Client: The target is a YCII-related domain-containing protein from Mucorales, possibly just one domain of it.

Target sequence: MNALRSIQLLNRYQSRVYSTQGKNLFLVIVHDYKDKDALQRRLNAREKHLERAKQSLHSGVIQSGGPLLDSHEGGKMVGSALVVQASSEAEVHQLIKDDPYIEGKVWEKWEIYPYKLALKADKA

My starting minibinder: EEEEEEEEERREQMKEAFRILVRRLLRVVYEEKGEDAADEAEEFFASFKVESDESFEESYQEAQAYMQRVLPDVPFLFW

Here is the predicted structure of the unmutated complex.
């Protein structure tokens, strides 16, 4: 098999990967309520939030996520960062609005940025 | 009296939510480090006295620091 044929096969594989990108990625920055009762409300809603998040991770709706902290040394949670797969920004807004942390008044507001993954670490 | 009853109920919900969190943390410690580590963690968490909003926040942060210390490679569990 010559080099030209190998390049054609690689392009076909890359095209298959890109054709499965029928949905886009979005980076979502969520900001928490900051009042003294917010932590209790978070814990009250946490079990429902975890259940939905696990389902979303399995379905691929959430690609990655975690809390934003105000410090690494005993820091408090101040928000969340999520990478979400969705067909549109409007769909992302709805996904966030349906989260138990919205009803529970844990998440106050959020920002959505179109996103592409360029680098990912292979291991720690 | 009604106001006191509501505050007591809120504190009990807070304590229960914290127990649920601790139960999940202990399961992860057991899965990652085994029974001896889980027993040690359980003893540590048992020392917490979650009686007020201030002690709740302190206990939550101490639990967070503890887990980061004993399981530094496990994804953050407090989200």
């Amino acid at each position: 098999m010559n080099a030209l044929r190998s390049i054609q096969l690689l392009n076909r594989y890359q095209s298959r990967v890109y054709s499965t990108q029928g949905k886009n990625l979005f980076l979502v920055i969520v900001h928490d309520y900051k009042d003294k009762d917010a932590l209790q409300r978070r814990l009250n809603a946490r079990e429902k939030h975890l259940e939905r998040a696990k389902q979303s991770l399995h379905s691929g709706v959430i690609q990655s996520g975690g809390p934003l902290l105000d410090s690494h040394e005993g820091g408090k949670m101040v928000g969340s960062a999520l990478v979400v797969q969705a067909s549109s920004e409007a769909e992302v807004h709805q996904l966030i609005k349906d989260d138990p942390y919205i009803e529970g008044k844990v998440w106050e507001k959020w920002e959505i940025y179109p996103y592409k993954l360029a680098l990912k670490a292979d291991k720690a | 009296e009604e106001e006191e009853e509501e505050e007591e109920e809120r504190r009990e919900q807070m304590k229960e939510a914290f127990r649920i969190l601790v139960r999940r943390l202990l399961r992860v410690v057991y899965e990652e480090k085994g029974e001896d580590a889980a027993d040690e963690a359980e003893e540590f968490f048992a020392s917490f006295k979650v009686e007020s909003d201030e002690s709740f926040e302190e206990s939550y942060q101490e639990a967070q620091a503890y887990m980061q210390r004993v399981l530094p490679d496990v994804p953050f569990l407090f989200w």

Where is the site?

Consultant: It spans the target's helical stretch from Asp37 to Lys54, plus nearby strands, loops and Tyr101. All structures and binding effects here are computed, not measured.

Client: The first step changes the binder's third helix: p.Phe56Leu. The phenylalanine rests against target Leu39, Gln40 and Leu43.

Consultant: That ranks far higher and becomes the reference. Leucine keeps the same partners, so the contacts don't explain the gain; perhaps a smaller hydrophobic side chain fits more comfortably.

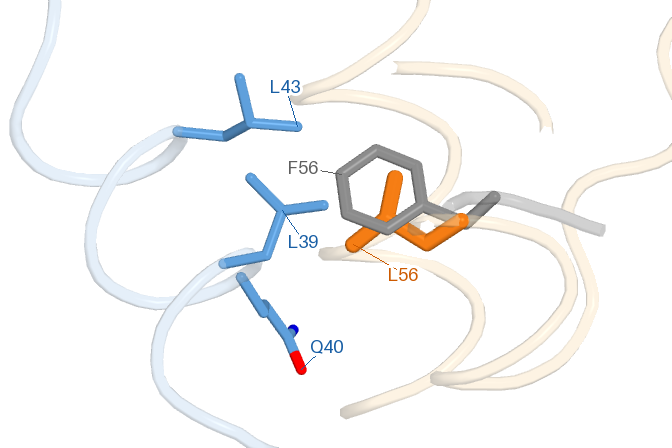
The change p.Phe56Leu beside target Leu39, Gln40 and Leu43, with the old side chain gray, the new orange and target residues blue. Each close-up shows one of several predicted models, with close polar atoms joined by dashes; the discussion ignores those that don't recur across predictions.

Client: What about p.Asp53Pro, in the same helix? The aspartate touches target Lys36 and lies near Asp37.

Consultant: It ranks higher, so we carry it forward. Proline still meets Lys36, and removing a negative charge beside Asp37 probably relieves repulsion.

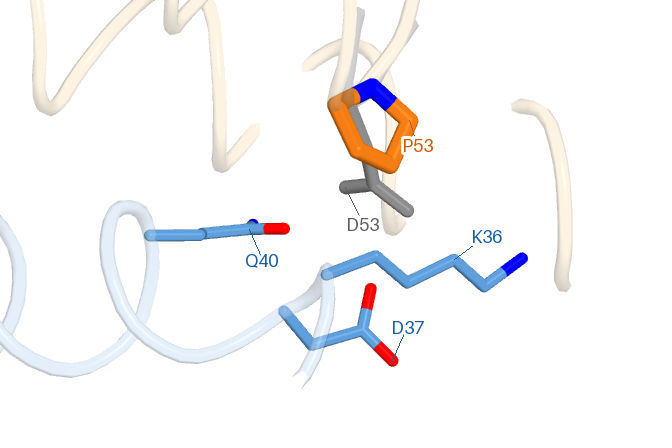
The change p.Asp53Pro with target Lys36, Asp37 and Gln40.

Client: In the first helix, p.Arg10Tyr/p.Gln13Asn/p.Met14Leu? Arg10 has a backbone hydrogen bond with target Gln40, Gln13 touches target Asn44, and Met14 leans on Gln40.

Consultant: The ranking is about level, and the reference stays. Tyr10 hydrogen-bonds to target Asp37, Asn13 takes up a backbone bond with Gln40, and Leu14 retains methionine's contact. These look like even trades, though individual effects could cancel.

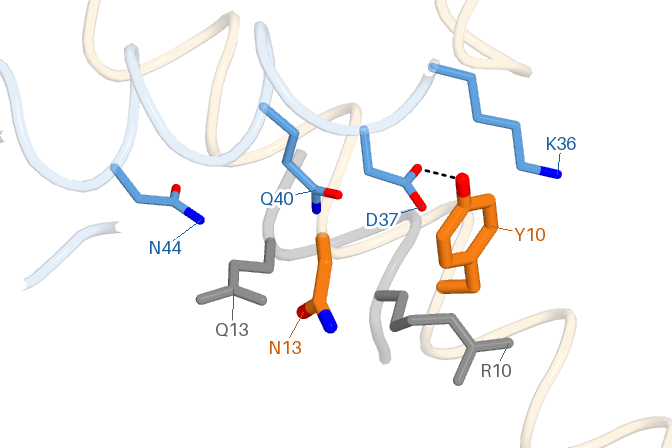
The changes p.Arg10Tyr/p.Gln13Asn with target Lys36, Asp37, Gln40 and Asn44.

Client: And p.Gln13Glu alone, at that contact with target Asn44?

Consultant: No real difference. Glutamate only grazes target Gln40 and Asn44, suggesting the glutamine's contact contributes little.

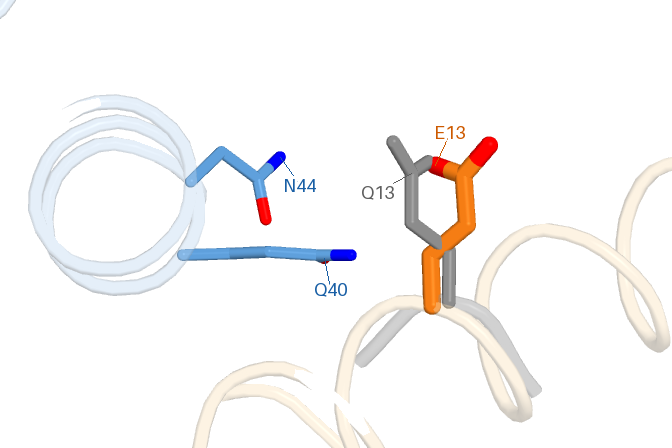
The change p.Gln13Glu with target Gln40 and Asn44.

Client: Binder Leu21, further along, just brushes target Leu43 and Arg46. How does p.Leu21Ile fare?

Consultant: Lower than the reference, although isoleucine makes firmer contact with Arg46. Its branch near the backbone may suit the helix less well.

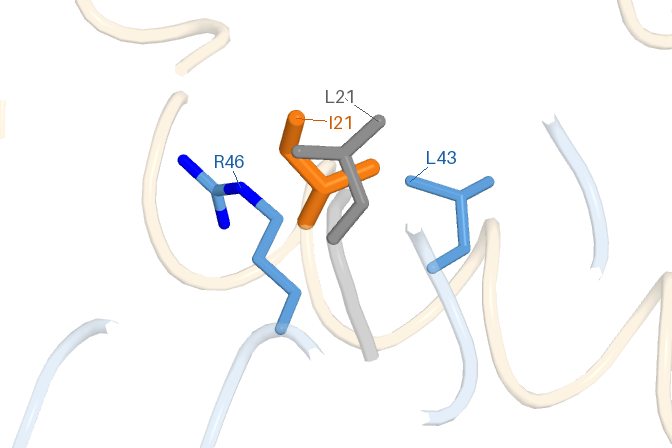
The change p.Leu21Ile with target Leu43 and Arg46.

Client: Consider p.Arg24Trp/p.Pro53Phe/p.Glu57Arg. Arg24 forms a salt bridge with target Glu47, touches Leu50 and sits near the like-charged Arg46. Pro53 meets target Lys36, and Glu57 target Leu39.

Consultant: Together they rank far lower. Trp24 lies against Arg46 and Leu50 without the bridge, Phe53 touches Lys36 and Asp37, and Arg57 hardly reaches Leu39. Bulk or altered charge could be responsible, but no single change can be blamed.

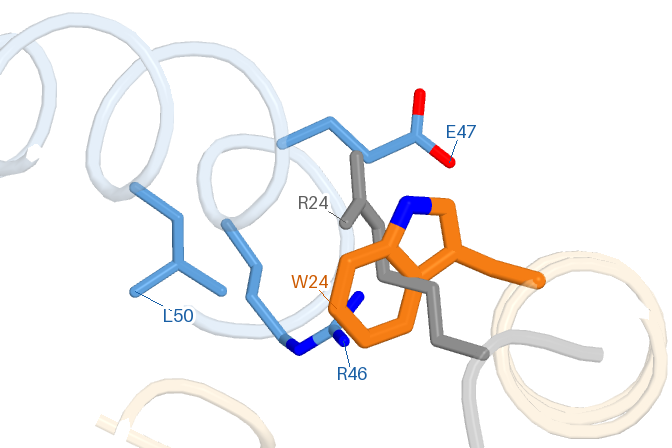
The change p.Arg24Trp with target Arg46, Glu47 and Leu50.

Client: Then p.Ile20Val, where the first helix touches target Glu47?

Consultant: The rank holds roughly steady. Valine still reaches Glu47, so isoleucine's extra carbon seems dispensable. We keep the reference.

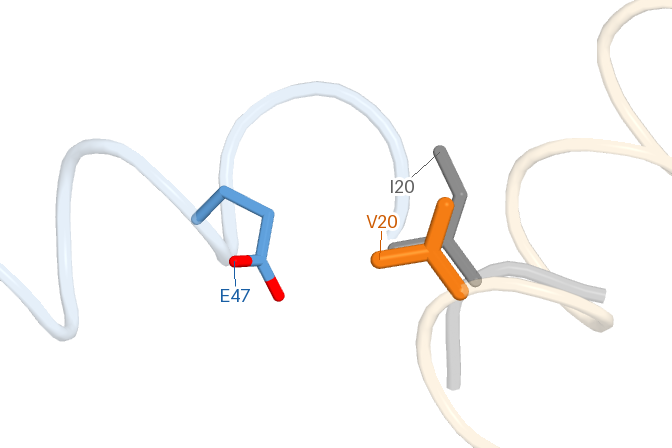
The change p.Ile20Val with target Glu47.

Client: In the binder's terminal loop, Leu77 has a backbone hydrogen bond with target Arg46. What does p.Leu77Phe do?

Consultant: It drops the design far lower. The bond survives and the ring adds contact with target Leu50, but binder Arg10 and Ile20 lose their contacts with target Gln40 and Glu47. The larger ring may shift how the binder sits.

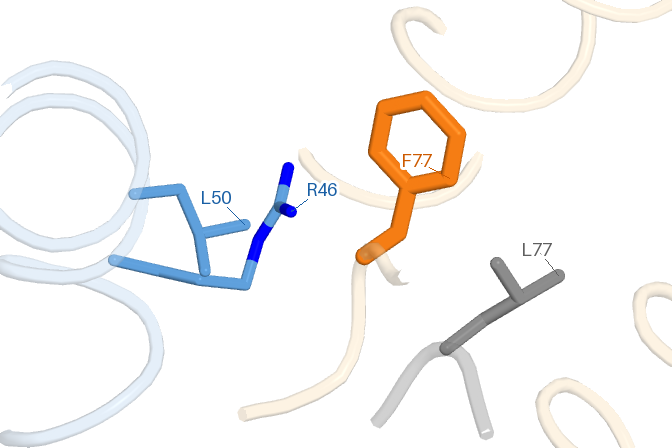
The change p.Leu77Phe with target Arg46 and Leu50.

Client: How about p.Trp79Val? The tryptophan nestles among target His49, Leu50, Ala53 and Pro67, with backbone hydrogen bonds to Arg46 and Tyr101.

Consultant: This ranks far lower. Valine retains only the Tyr101 bond, and is presumably too small to fill the largely hydrophobic pocket.

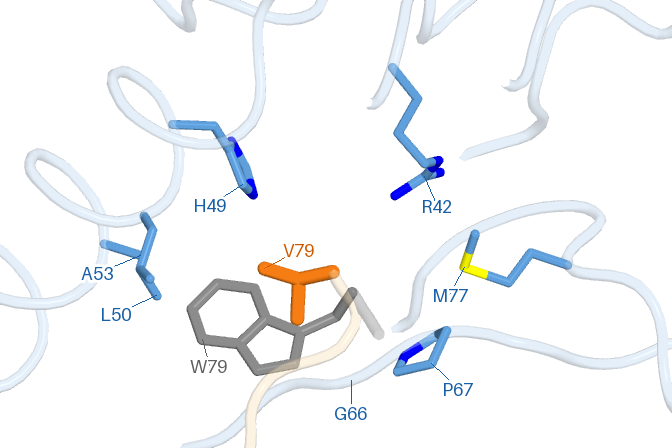
The change p.Trp79Val with target Arg42, His49, Leu50, Ala53, Gly66, Pro67 and Met77.

Client: Back in the third helix, Gln61 skims the target loop of Gly74, Gly75 and Lys76. And with p.Gln61His?

Consultant: The ranking is essentially unchanged, as is the reference. Histidine touches Gly74 and hydrogen-bonds to its backbone, but a bond at this edge may merely replace one to water.

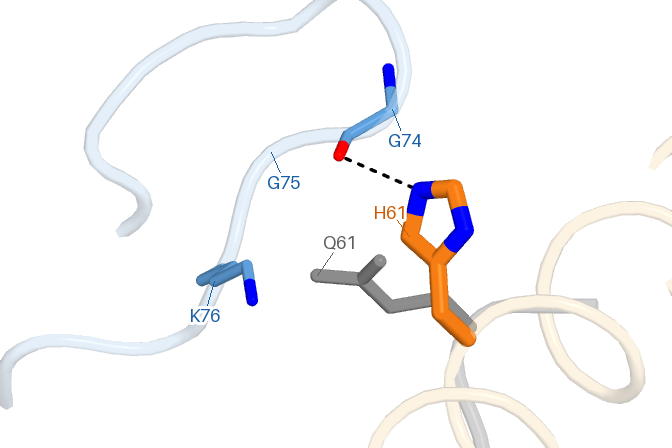
The change p.Gln61His with target Gly74, Gly75 and Lys76.

Client: Next, p.Gln13Ser/p.Lys15Arg/p.Arg24Asp. Gln13 touches target Asn44, Lys15 has no lasting target contact, and Arg24 pairs with target Glu47 beside Arg46 and Leu50.

Consultant: The combination ranks higher and is our new reference. Ser13 hydrogen-bonds with target Gln40, Arg15 stays clear of the target, and Asp24 forms a salt bridge with Arg46. Binder Leu21 also settles against target Leu43 and Arg46, and binder Phe76 moves from target Pro67 toward Leu50. Turning repulsion from Arg46 into attraction plausibly helps, but the credit belongs to the set.

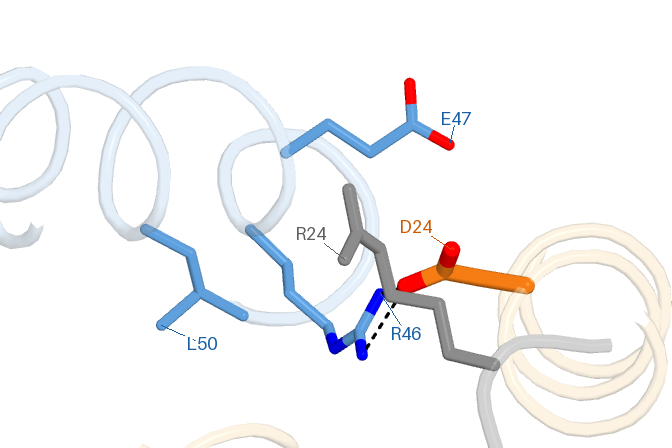
The change p.Arg24Asp with target Arg46, Glu47 and Leu50.

Client: From there, p.Gln61Arg? The glutamine still only skims target Gly74, Gly75 and Lys76.

Consultant: It ranks about the same and isn't adopted. Arginine scarcely meets Gly74; as with histidine, this position appears tolerant.

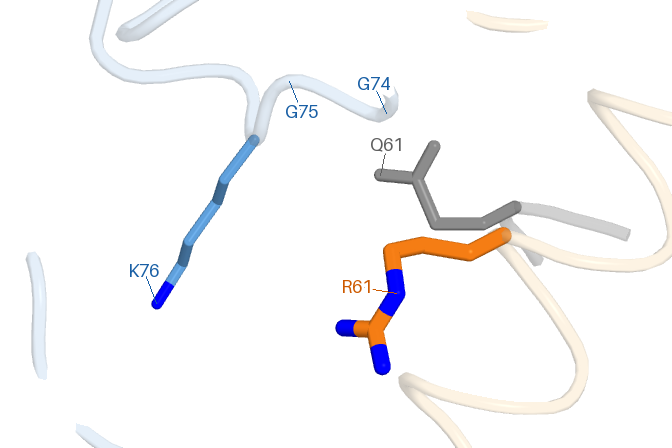
The change p.Gln61Arg with target Gly74, Gly75 and Lys76.

Client: Binder Phe78, in the terminal loop, lightly touches target Met77. What follows from p.Phe78Glu?

Consultant: A lower rank. Glutamate gains a salt bridge with target Arg46 and contact with Met77, yet binder Phe76 loses target Leu50, Ala53 and Lys54. The ring at 78 may help hold the loop in shape.

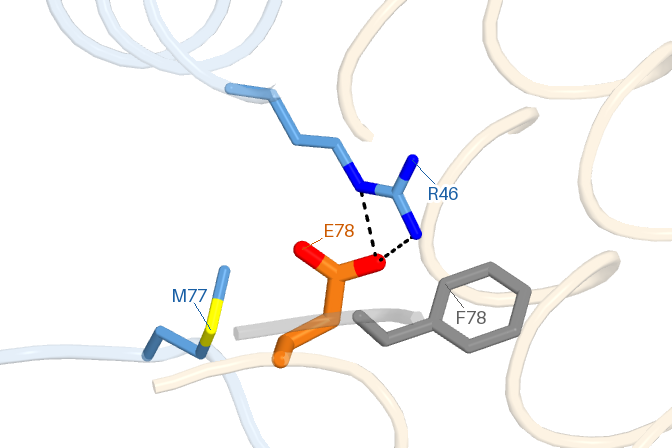
The change p.Phe78Glu with target Arg46 and Met77.

Client: Take p.Pro53Glu/p.Phe76Met/p.Trp79Asp. Pro53 touches target Lys36, and Phe76 covers target Leu50, Ala53 and Lys54. Trp79 now contacts target His49, Ala53, Gly65 through Pro67, Ser80 and Leu82, hydrogen-bonding with Arg42, Ser80 and Tyr101.

Consultant: That design lands far lower. Glu53 restores a negative charge near target Asp37, Met76 trades Leu50 for target Leu57, and Asp79 keeps only the backbone bond to Tyr101. The vacated pocket is a likely cause, given the valine result, though this step cannot separate the changes.

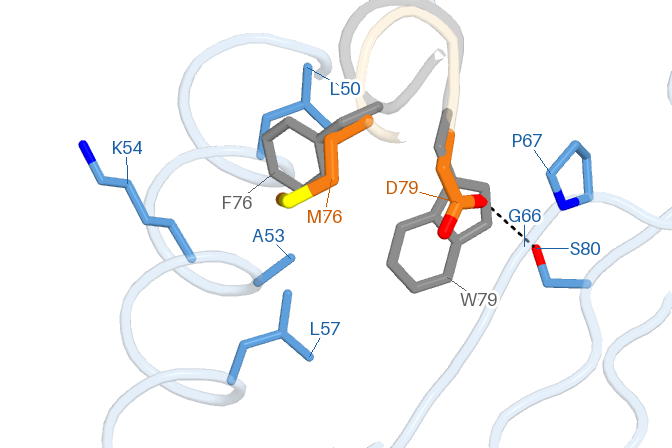
The changes p.Phe76Met/p.Trp79Asp with target Leu50, Ala53, Lys54, Leu57, Gly66, Pro67 and Ser80.

Client: And p.Arg19Gly/p.Asp39Arg/p.Tyr60His? Binder Arg19 and Asp39, in the first and second helices, make no persistent target contact. Tyr60, in the third, lies against target Leu39, Leu43 and Met77.

Consultant: It comes out roughly even, so the reference stands. His60 keeps Leu39 and Met77 but loses Leu43, while the other new residues stay off the target. A smaller ring seems tolerated, at least in this combination.

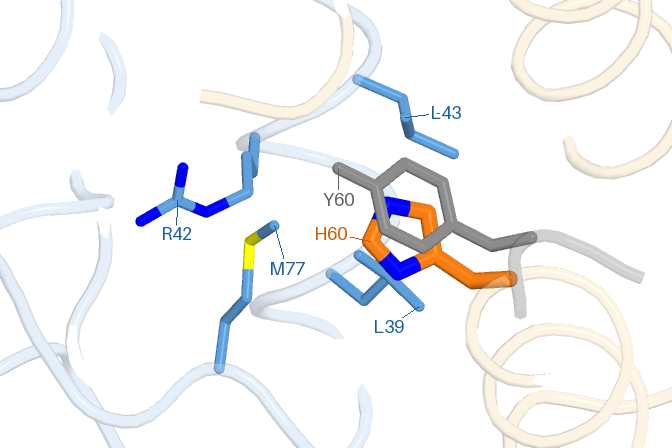
The change p.Tyr60His with target Leu39, Arg42, Leu43 and Met77.

Client: What of p.Leu25Met? This first-helix leucine has no regular contact with the target.

Consultant: Methionine ranks lower. It makes no regular contact either, so the interface offers no explanation; the binder's own packing might be affected.

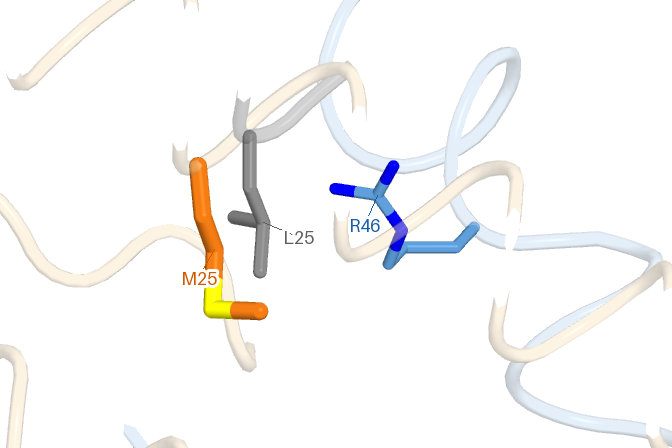
The change p.Leu25Met with target Arg46.

Client: And p.Asp24Tyr, at the salt bridge with target Arg46?

Consultant: The design ranks lower. Tyrosine lies against Arg46 and Leu50 but cannot form the bridge, and binder Phe76 moves from target Leu50, Ala53 and Lys54 to Pro67 and Met77. Aspartate probably suits this spot through both its charge and its small size.

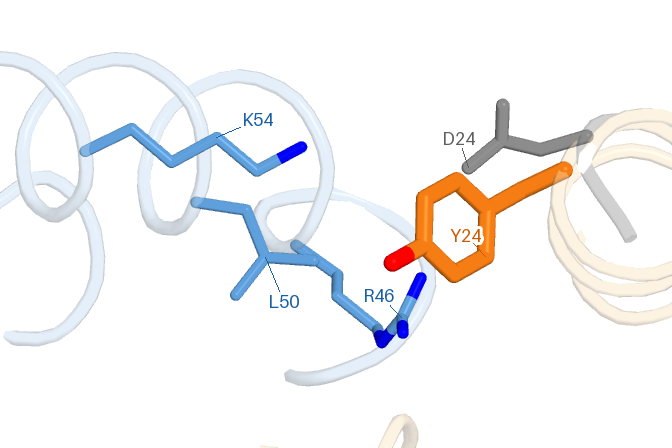
The change p.Asp24Tyr with target Arg46, Leu50 and Lys54.

Client: Which design is best overall?

Consultant: The one carrying p.Gln13Ser/p.Lys15Arg/p.Arg24Asp/p.Asp53Pro/p.Phe56Leu. It ranks far higher than the start, and its interface is predicted with confidence.

Its sequence: EEEEEEEEERRESMREAFRILVRDLLRVVYEEKGEDAADEAEEFFASFKVESPESLEESYQEAQAYMQRVLPDVPFLFW

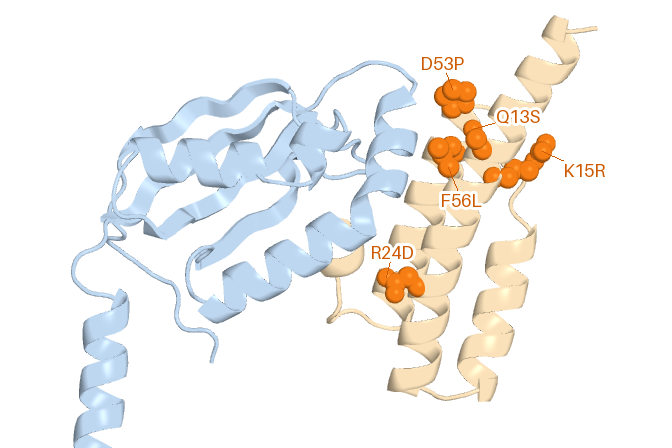
The final complex, with the target pale blue, the binder pale orange and side chains that differ from the start as orange spheres.

Client: So what does this target want from a binder?

Consultant: The predictions favor tryptophan at binder position 79, filling the pocket around target His49, Ala53 and Pro67. In that same binder loop, they favor leucine at 77 and phenylalanine at 78, with Phe76 lying over target Leu50, Ala53 and Lys54.

Along the target's helix, they favor leucine at binder position 56 against Leu39, Gln40 and Leu43, with Tyr60 alongside. They also prefer uncharged proline at 53 near target Asp37, leucine at 21 and 25, and aspartate at 24 facing target Arg46. Binder positions 13, 20 and 61 look more forgiving.

They argue against a small side chain at 79, aromatic bulk at 24, 56 or 77, and a negative charge beside target Asp37. An added hydrogen bond or salt bridge does not assure stronger predicted binding, especially when existing packing is lost.